A helical minibinder against a phenylacetic acid degradation-related protein

The binder covers a surface of the phenylacetic acid degradation-related protein from Spirochaeta thermophila where exposed β-strands meet a short, arginine-bearing helix. The binding described here has not been measured: all structures and outcomes are computed predictions.

Target sequence: MGDRIRNPYVGIEGYRCFGCAPHNPVGLRMSFEVEGEEVVCRWEPREELQGYYRVLHGGIQATLLDEAGSWVVFALVGTSGTTQELQVSYERPVYVDRGALTVRARLSHMEGHLAHVEGVIEDGEGRVCARGRMVYFTVPEHIARRRFFYPGREAFLEGATGDR

Starting binder, 90 residues: MTLMERIDRLEDAIADLIIEIGQNERTMSPAERERKLARLDRLIRRFARAYRRLPRRERREAEATGGLAEALIEVATEYFGLPVKDLLRN

Predicted complex (target, then binder):
Amino acid sequence: MGDRIRNPYVGIEGYRCFGCAPHNPVGLRMSFEVEGEEVVCRWEPREELQGYYRVLHGGIQATLLDEAGSWVVFALVGTSGTTQELQVSYERPVYVDRGALTVRARLSHMEGHLAHVEGVIEDGEGRVCARGRMVYFTVPEHIARRRFFYPGREAFLEGATGDR
Amino acid sequence: MTLMERIDRLEDAIADLIIEIGQNERTMSPAERERKLARLDRLIRRFARAYRRLPRRERREAEATGGLAEALIEVATEYFGLPVKDLLRN
């Protein structure tokens, strides 16, 4: 597995992100690691999140991809921003009762200030079930801190200097 | 309203407008984009005028705390092409 990333937003009063807040009882409660140039989340589906019988709702799959993509921006690009575009292709059913999934995302390239991020959801056998293509409008770090409470890239690393 | 309060409100308005333009740049009509950039230009020029009126001590304190105004102007210049790059230096 990769190096664990902290969630520095948990110290902010009122923080209740649907994707990554660990204490949001109705949220996805995703947590992330860095593996090379990828952000990776192992995630256990819950029955309450199905759409069609036993199939994980497509909207939840979109949220998993968008959250992972946002964490590429936070931890690897080193800023914050807003989702400009999210495109999802659903290639295989994702079942809520067949074990943990792996969500992966990576920066494809920067187009000026736009971060192009690609993501996948893999089942327990490593098969790609959904793909995401995301575009994030990013801002300079000073603006991210003021408008999005972005705490800086180093706040996402384990400890003051990360893993060393 | 104090000069510093006015400067803070202008910075917030500039930041908000930058984010709005950037968030919507793929779907915004050319006419709407032109109107919003004209408003952004006016806000930046108002900010620069107010900032230049700060007493020297207050300007030094603002510069020491991070240069948000410079970052905002650089974004307006580099992301959107506005001719405002040197307003704080002139």

On the target, the strands present Thr82 to Glu85 and Phe137, loops supply His113 and Pro140, and the helix contributes His142, Ile143 and Arg146 to Phe148. The binder lays its first and fourth helices across them. Each design is compared with the parent, the best design up to that point.

The first design, E11F, is predicted to stabilize the complex and becomes the parent. Glu11, on the binder's first helix, forms a salt bridge with the target's Arg146. Phenylalanine instead lies against that arginine, while the binder's Asp8 gains a salt bridge to it. The gain may come from adding an aromatic contact while the charge stays paired.

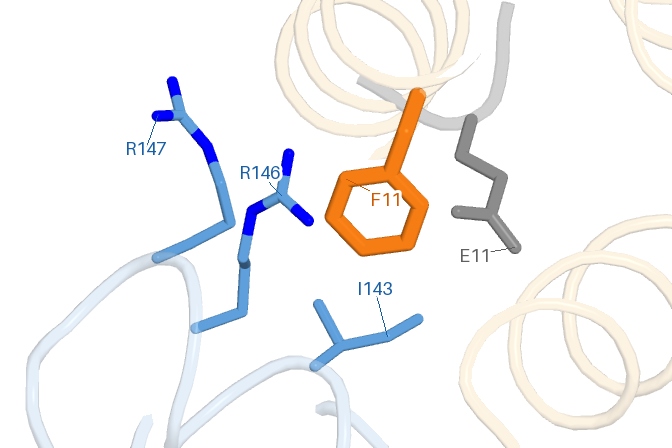
E11F beside target Ile143, Arg146 and Arg147, with the old side chain gray, the new one orange and target residues blue. Dashes in these pictures mark polar contacts in a single prediction; the text counts only contacts that most of the models share.

With G22W/V75I/Y79L, the modelled interface deteriorates sharply, and no reliable arrangement emerges. In the parent, the backbone of Gly22 hydrogen-bonds to target Gln84, while Val75 and Tyr79 on the fourth helix cover the target's Pro140 region. Tryptophan could crowd the strand and leucine loses the aromatic ring, but their effects cannot be separated.

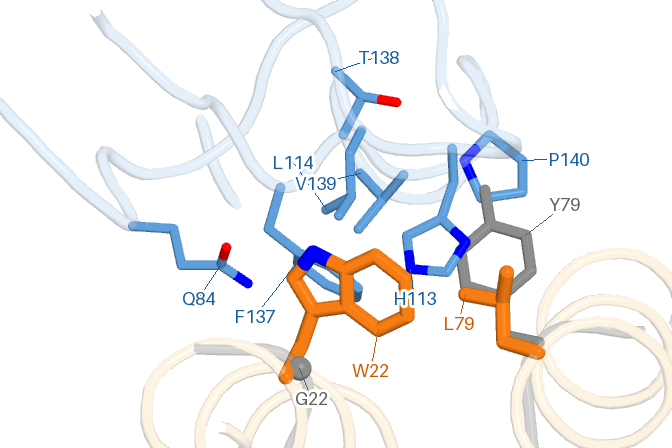
Y79L and G22W laid onto the parent's pose, near target Gln84, His113 and Phe137 to Pro140.

F11M/I18L/A71K gives a large predicted loss, also leaving the binder's placement uncertain. The original side chains touch target Arg146, Phe137 and Ile143, respectively. A long, charged lysine beside Ile143 is one possible cause among the three.

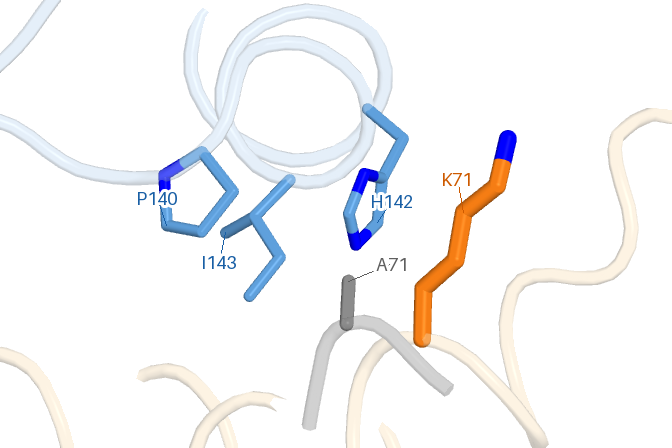
A71K near target Pro140, His142 and Ile143.

G67L leaves predicted binding essentially unchanged, and the parent stays. The glycine, in a binder loop, grazes target His142, whereas leucine grazes Arg146. Nearby contacts shift, but the larger side chain finds little to hold.

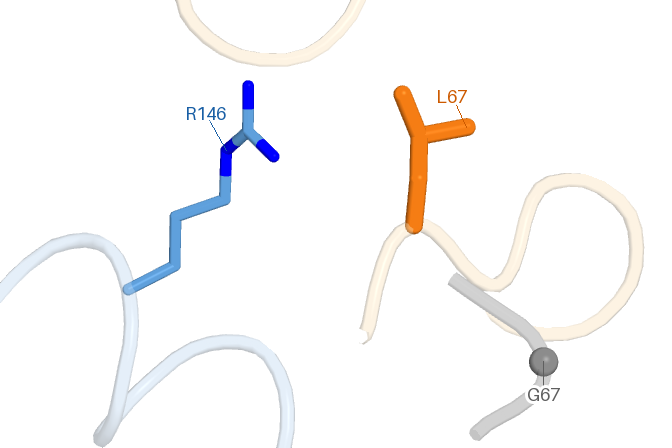
G67L near target Arg146, with the old binder laid onto the new pose.

Y79N is predicted to destabilize the complex severely. Tyr79 rests against the target's His113, Phe137 and Pro140 and hydrogen-bonds to the backbone of Thr138. With asparagine the binder has no dependable position, suggesting that a short polar group cannot replace the ring's surface and reach.

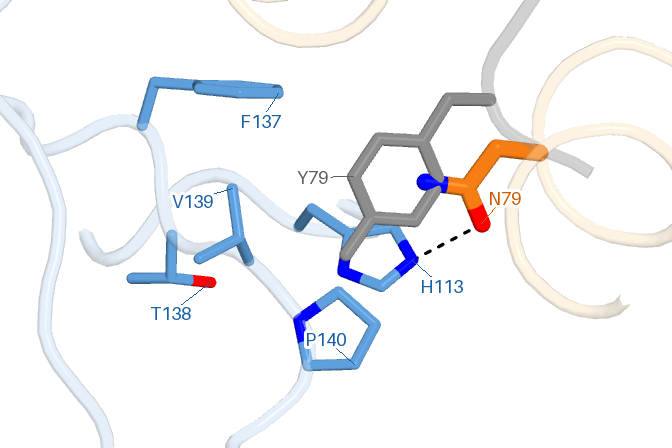
Y79N near target His113 and Phe137 to Pro140.

With I19F/N24A/F47L, the modelled interface improves, and all three replacements pass into the new parent. Ile19, on the first helix, touches target Phe148; phenylalanine also reaches Thr82, Phe137, Val139, Ile143 and Arg147, spanning strands and helix. Binder positions 24 and 47 make no lasting target contact before or after. The ring is the visible change, but the gain belongs to the set.

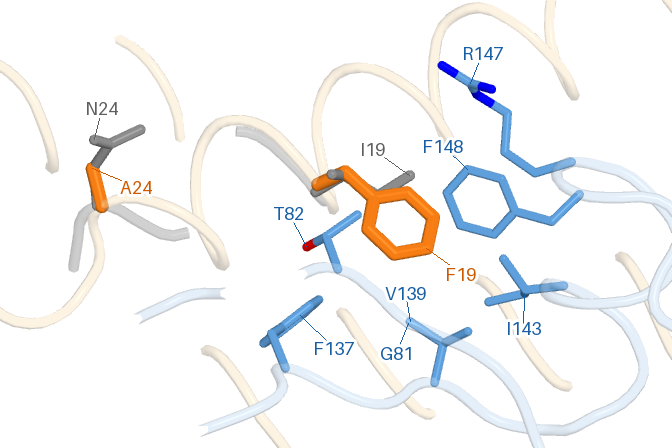
I19F and N24A, with target Gly81, Thr82, Phe137, Val139, Ile143, Arg147 and Phe148.

For D8E/F19W/E25Y, predicted binding is greatly reduced. Glu8 gives up the aspartate's salt bridge and backbone hydrogen bond with target Arg146, and Tyr25 loses the glutamate's hydrogen bond to target His113. Trp19 shifts toward the target's Ser80 and Gly81, leaving Phe137, Ile143 and Arg147. Any of these changes could contribute.

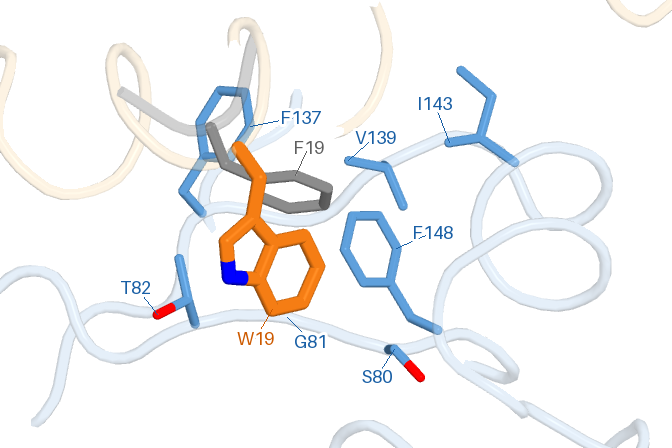
F19W among target Ser80 to Thr82, Phe137, Val139, Ile143 and Phe148.

A71I produces a large predicted loss. Alanine on the fourth helix sits against target Pro140 and Ile143. Isoleucine adds His142, but the binder's Leu68 loses Ile143 and Arg146, and its Glu25 loses the bond to His113. The space appears too tight for a bigger side chain, which would also fit the earlier lysine result.

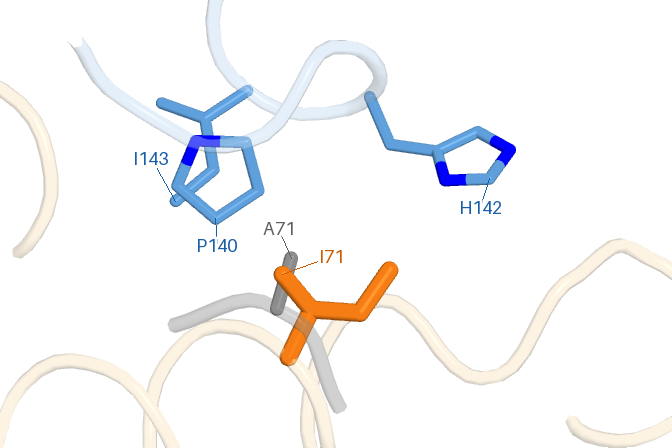
A71I beside target Pro140, His142 and Ile143.

A15I is predicted to stabilize the complex and is carried forward. Alanine on the first helix only brushes target Ile143, whereas isoleucine fits against Ile143, Arg146 and Arg147 without disturbing other contacts. There is apparently room here for a branched hydrophobe, plausibly against the nonpolar stems of the arginines.

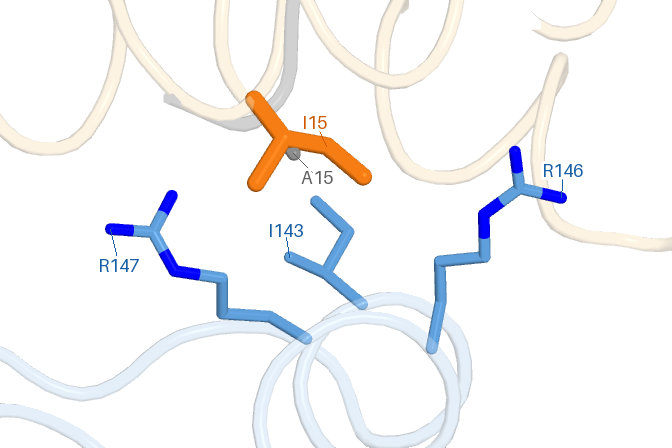
A15I beside target Ile143, Arg146 and Arg147.

After E74K, predicted binding is about the same, and the replacement is not kept. Glu74 on the fourth helix skims target Pro140, and lysine makes no persistent contact. Charge seems to matter little at this edge.

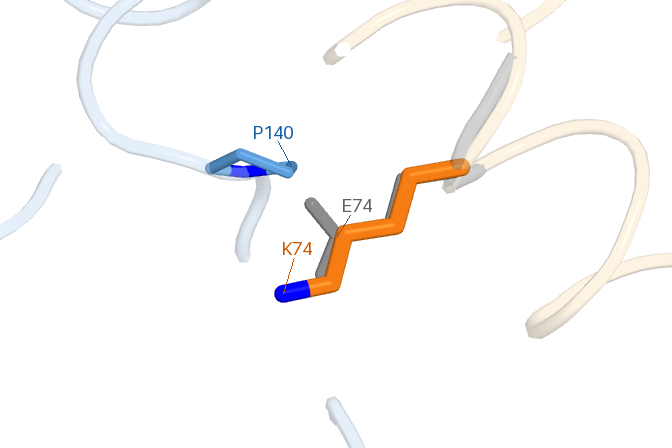
E74K near target Pro140.

F19S is predicted to destabilize the complex. Serine only grazes target Phe137 and Arg147, where phenylalanine fills the space between strands and helix. A small polar group probably leaves this largely nonpolar patch poorly covered.

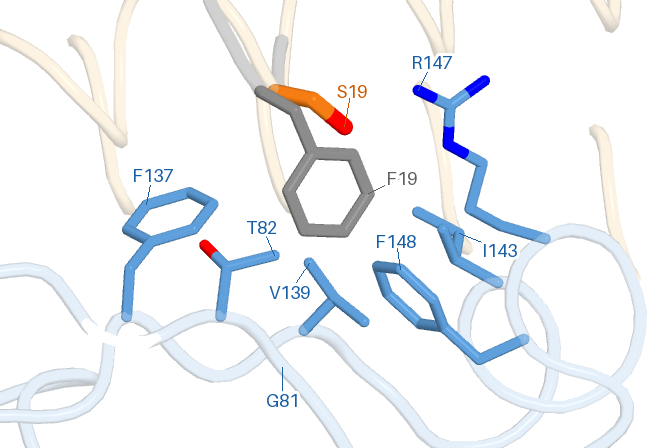
F19S among target Gly81, Thr82, Phe137, Val139, Ile143, Arg147 and Phe148.

With F19V, predicted binding is effectively unchanged, and the parent retains phenylalanine. Valine keeps only target Phe148, and the binder's Phe11 loses Arg146. The contacts do not explain this tolerance. The contrast with serine suggests that hydrophobic character matters more than the ring, and cautions against crediting Phe19 alone for the earlier gain.

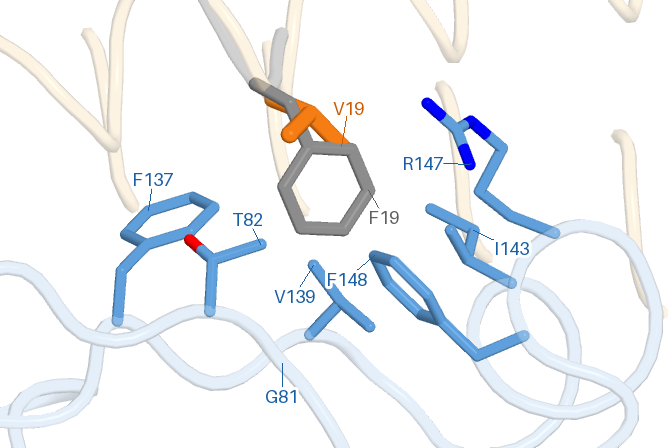
F19V with target Gly81, Thr82, Phe137, Val139, Ile143, Arg147 and Phe148.

Under Q23Y/L68T/Y79S, the modelled interface deteriorates markedly. Tyr23 loses the glutamine's hydrogen bonds to target Thr82 and the Thr83 backbone. Thr68 retains only a glancing contact with His142, where leucine also covers Ile143 and Arg146. Ser79 hydrogen-bonds to target His113 but surrenders the tyrosine's packing and its bond to Thr138. Several sites weaken at once, so none can be singled out.

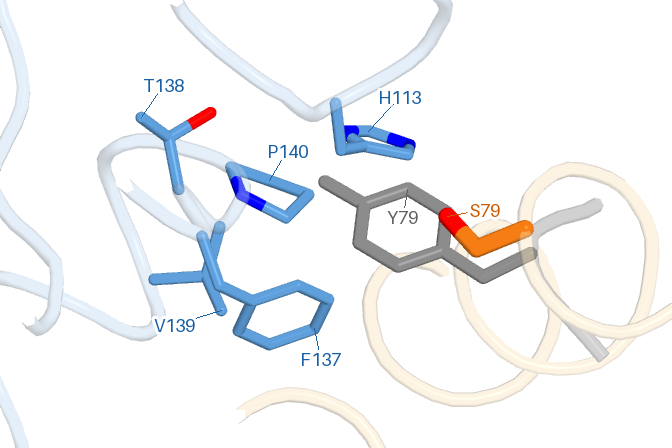
Y79S near target His113 and Phe137 to Pro140.

D12K brings no clear predicted change and is set aside. A salt bridge from the first helix to target Arg146 gives way to two neighbouring positive charges, and the binder's Asp8 loses its backbone hydrogen bond there. The contacts would suggest a penalty; perhaps Asp8's remaining salt bridge suffices.

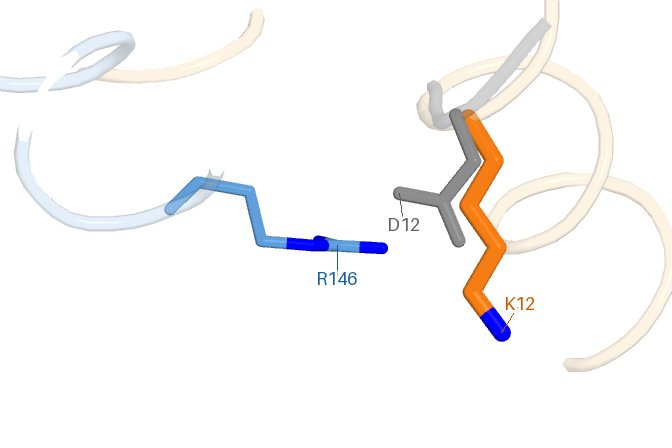
D12K beside target Arg146.

For L72Y, predicted binding is reduced. Both side chains contact target Ile143 from the fourth helix, so the contacts offer no explanation. The bulkier, more polar tyrosine may simply fit less well.

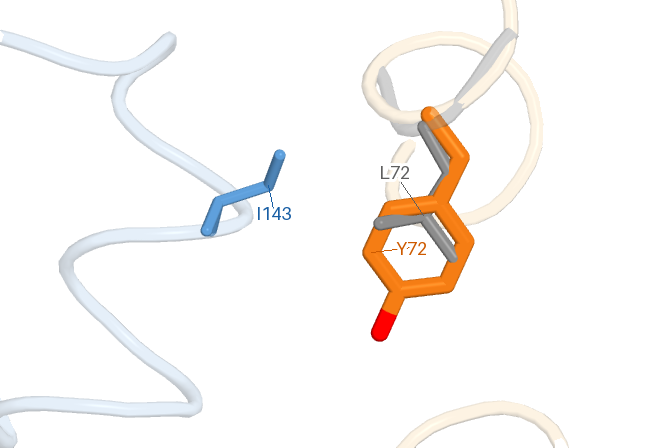
L72Y beside target Ile143.

Y79R results in a large predicted loss. Arginine preserves the contact with target His113 and the hydrogen bond to the Thr138 backbone, but loses Phe137 and Val139. The binder's Phe80 also leaves Phe137. Together with the other replacements at 79, this suggests that the hydrogen bond is insufficient without aromatic packing.

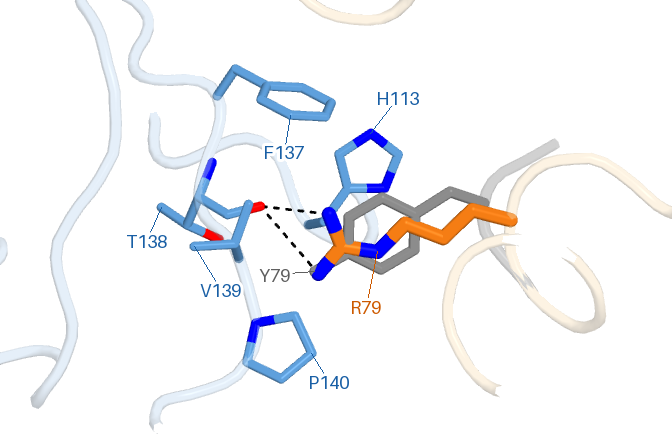
Y79R near target His113 and Phe137 to Pro140.

D12N/E25A/L68A is predicted to destabilize the complex strongly. Asn12 exchanges the salt bridge with target Arg146 for a hydrogen bond, Ala25 loses the bond to target His113, and Ala68 abandons the leucine's contacts with the target helix. Since position 12 tolerates lysine, the other two replacements are likelier causes, though neither is tested alone.

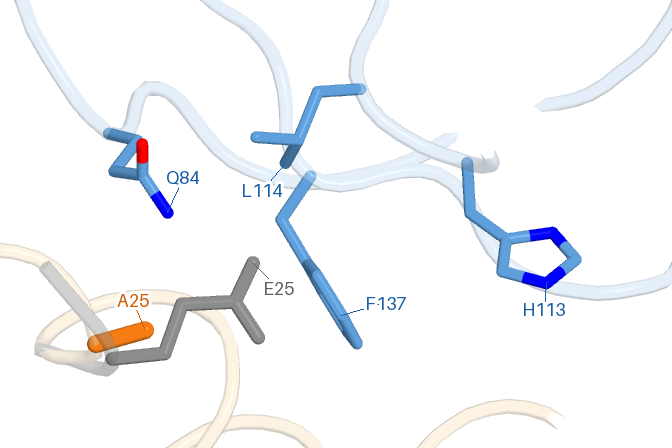
E25A near target Gln84, His113, Leu114 and Phe137.

The best design overall carries E11F/A15I/I19F/N24A/F47L. It shows a large predicted gain over the starting binder, and its interface is modelled with confidence.

Final binder: MTLMERIDRLFDAIIDLIFEIGQAERTMSPAERERKLARLDRLIRRLARAYRRLPRRERREAEATGGLAEALIEVATEYFGLPVKDLLRN

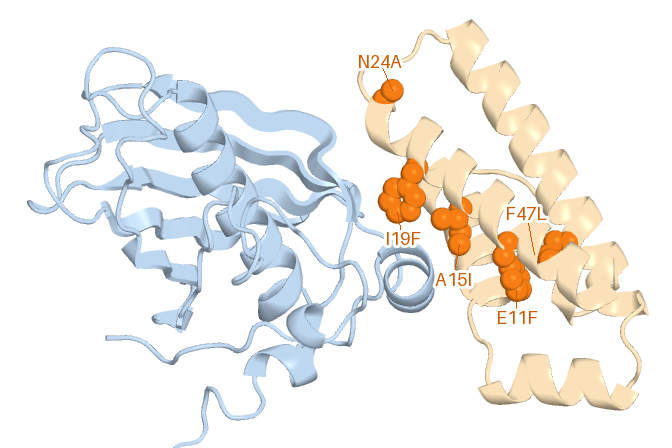
The final complex, with the target pale blue, the binder pale orange and side chains that differ from the start as orange spheres.

The predictions favor a hydrophobic stripe along the binder's first helix: phenylalanine at 11 against target Arg146, isoleucine at 15 against Ile143 and the arginines, and a nonpolar residue at 19 beside Phe148, where phenylalanine and valine both serve. On the fourth helix they favor tyrosine at 79, covering target Phe137 and bonding to the Thr138 backbone, a small alanine at 71 and leucine at 72. Leu68 and the polar contacts of the binder's Asp8, Gln23 and Glu25 seem worth keeping, although they are changed only in combinations. Asp16 and Arg26 form untested salt bridges with target Arg147 and Glu85, while binder positions 12, 67 and 74 tolerate the replacements tried. The models argue against a small polar residue at 19, added bulk at 71, tyrosine at 72 and any loss of the ring at 79.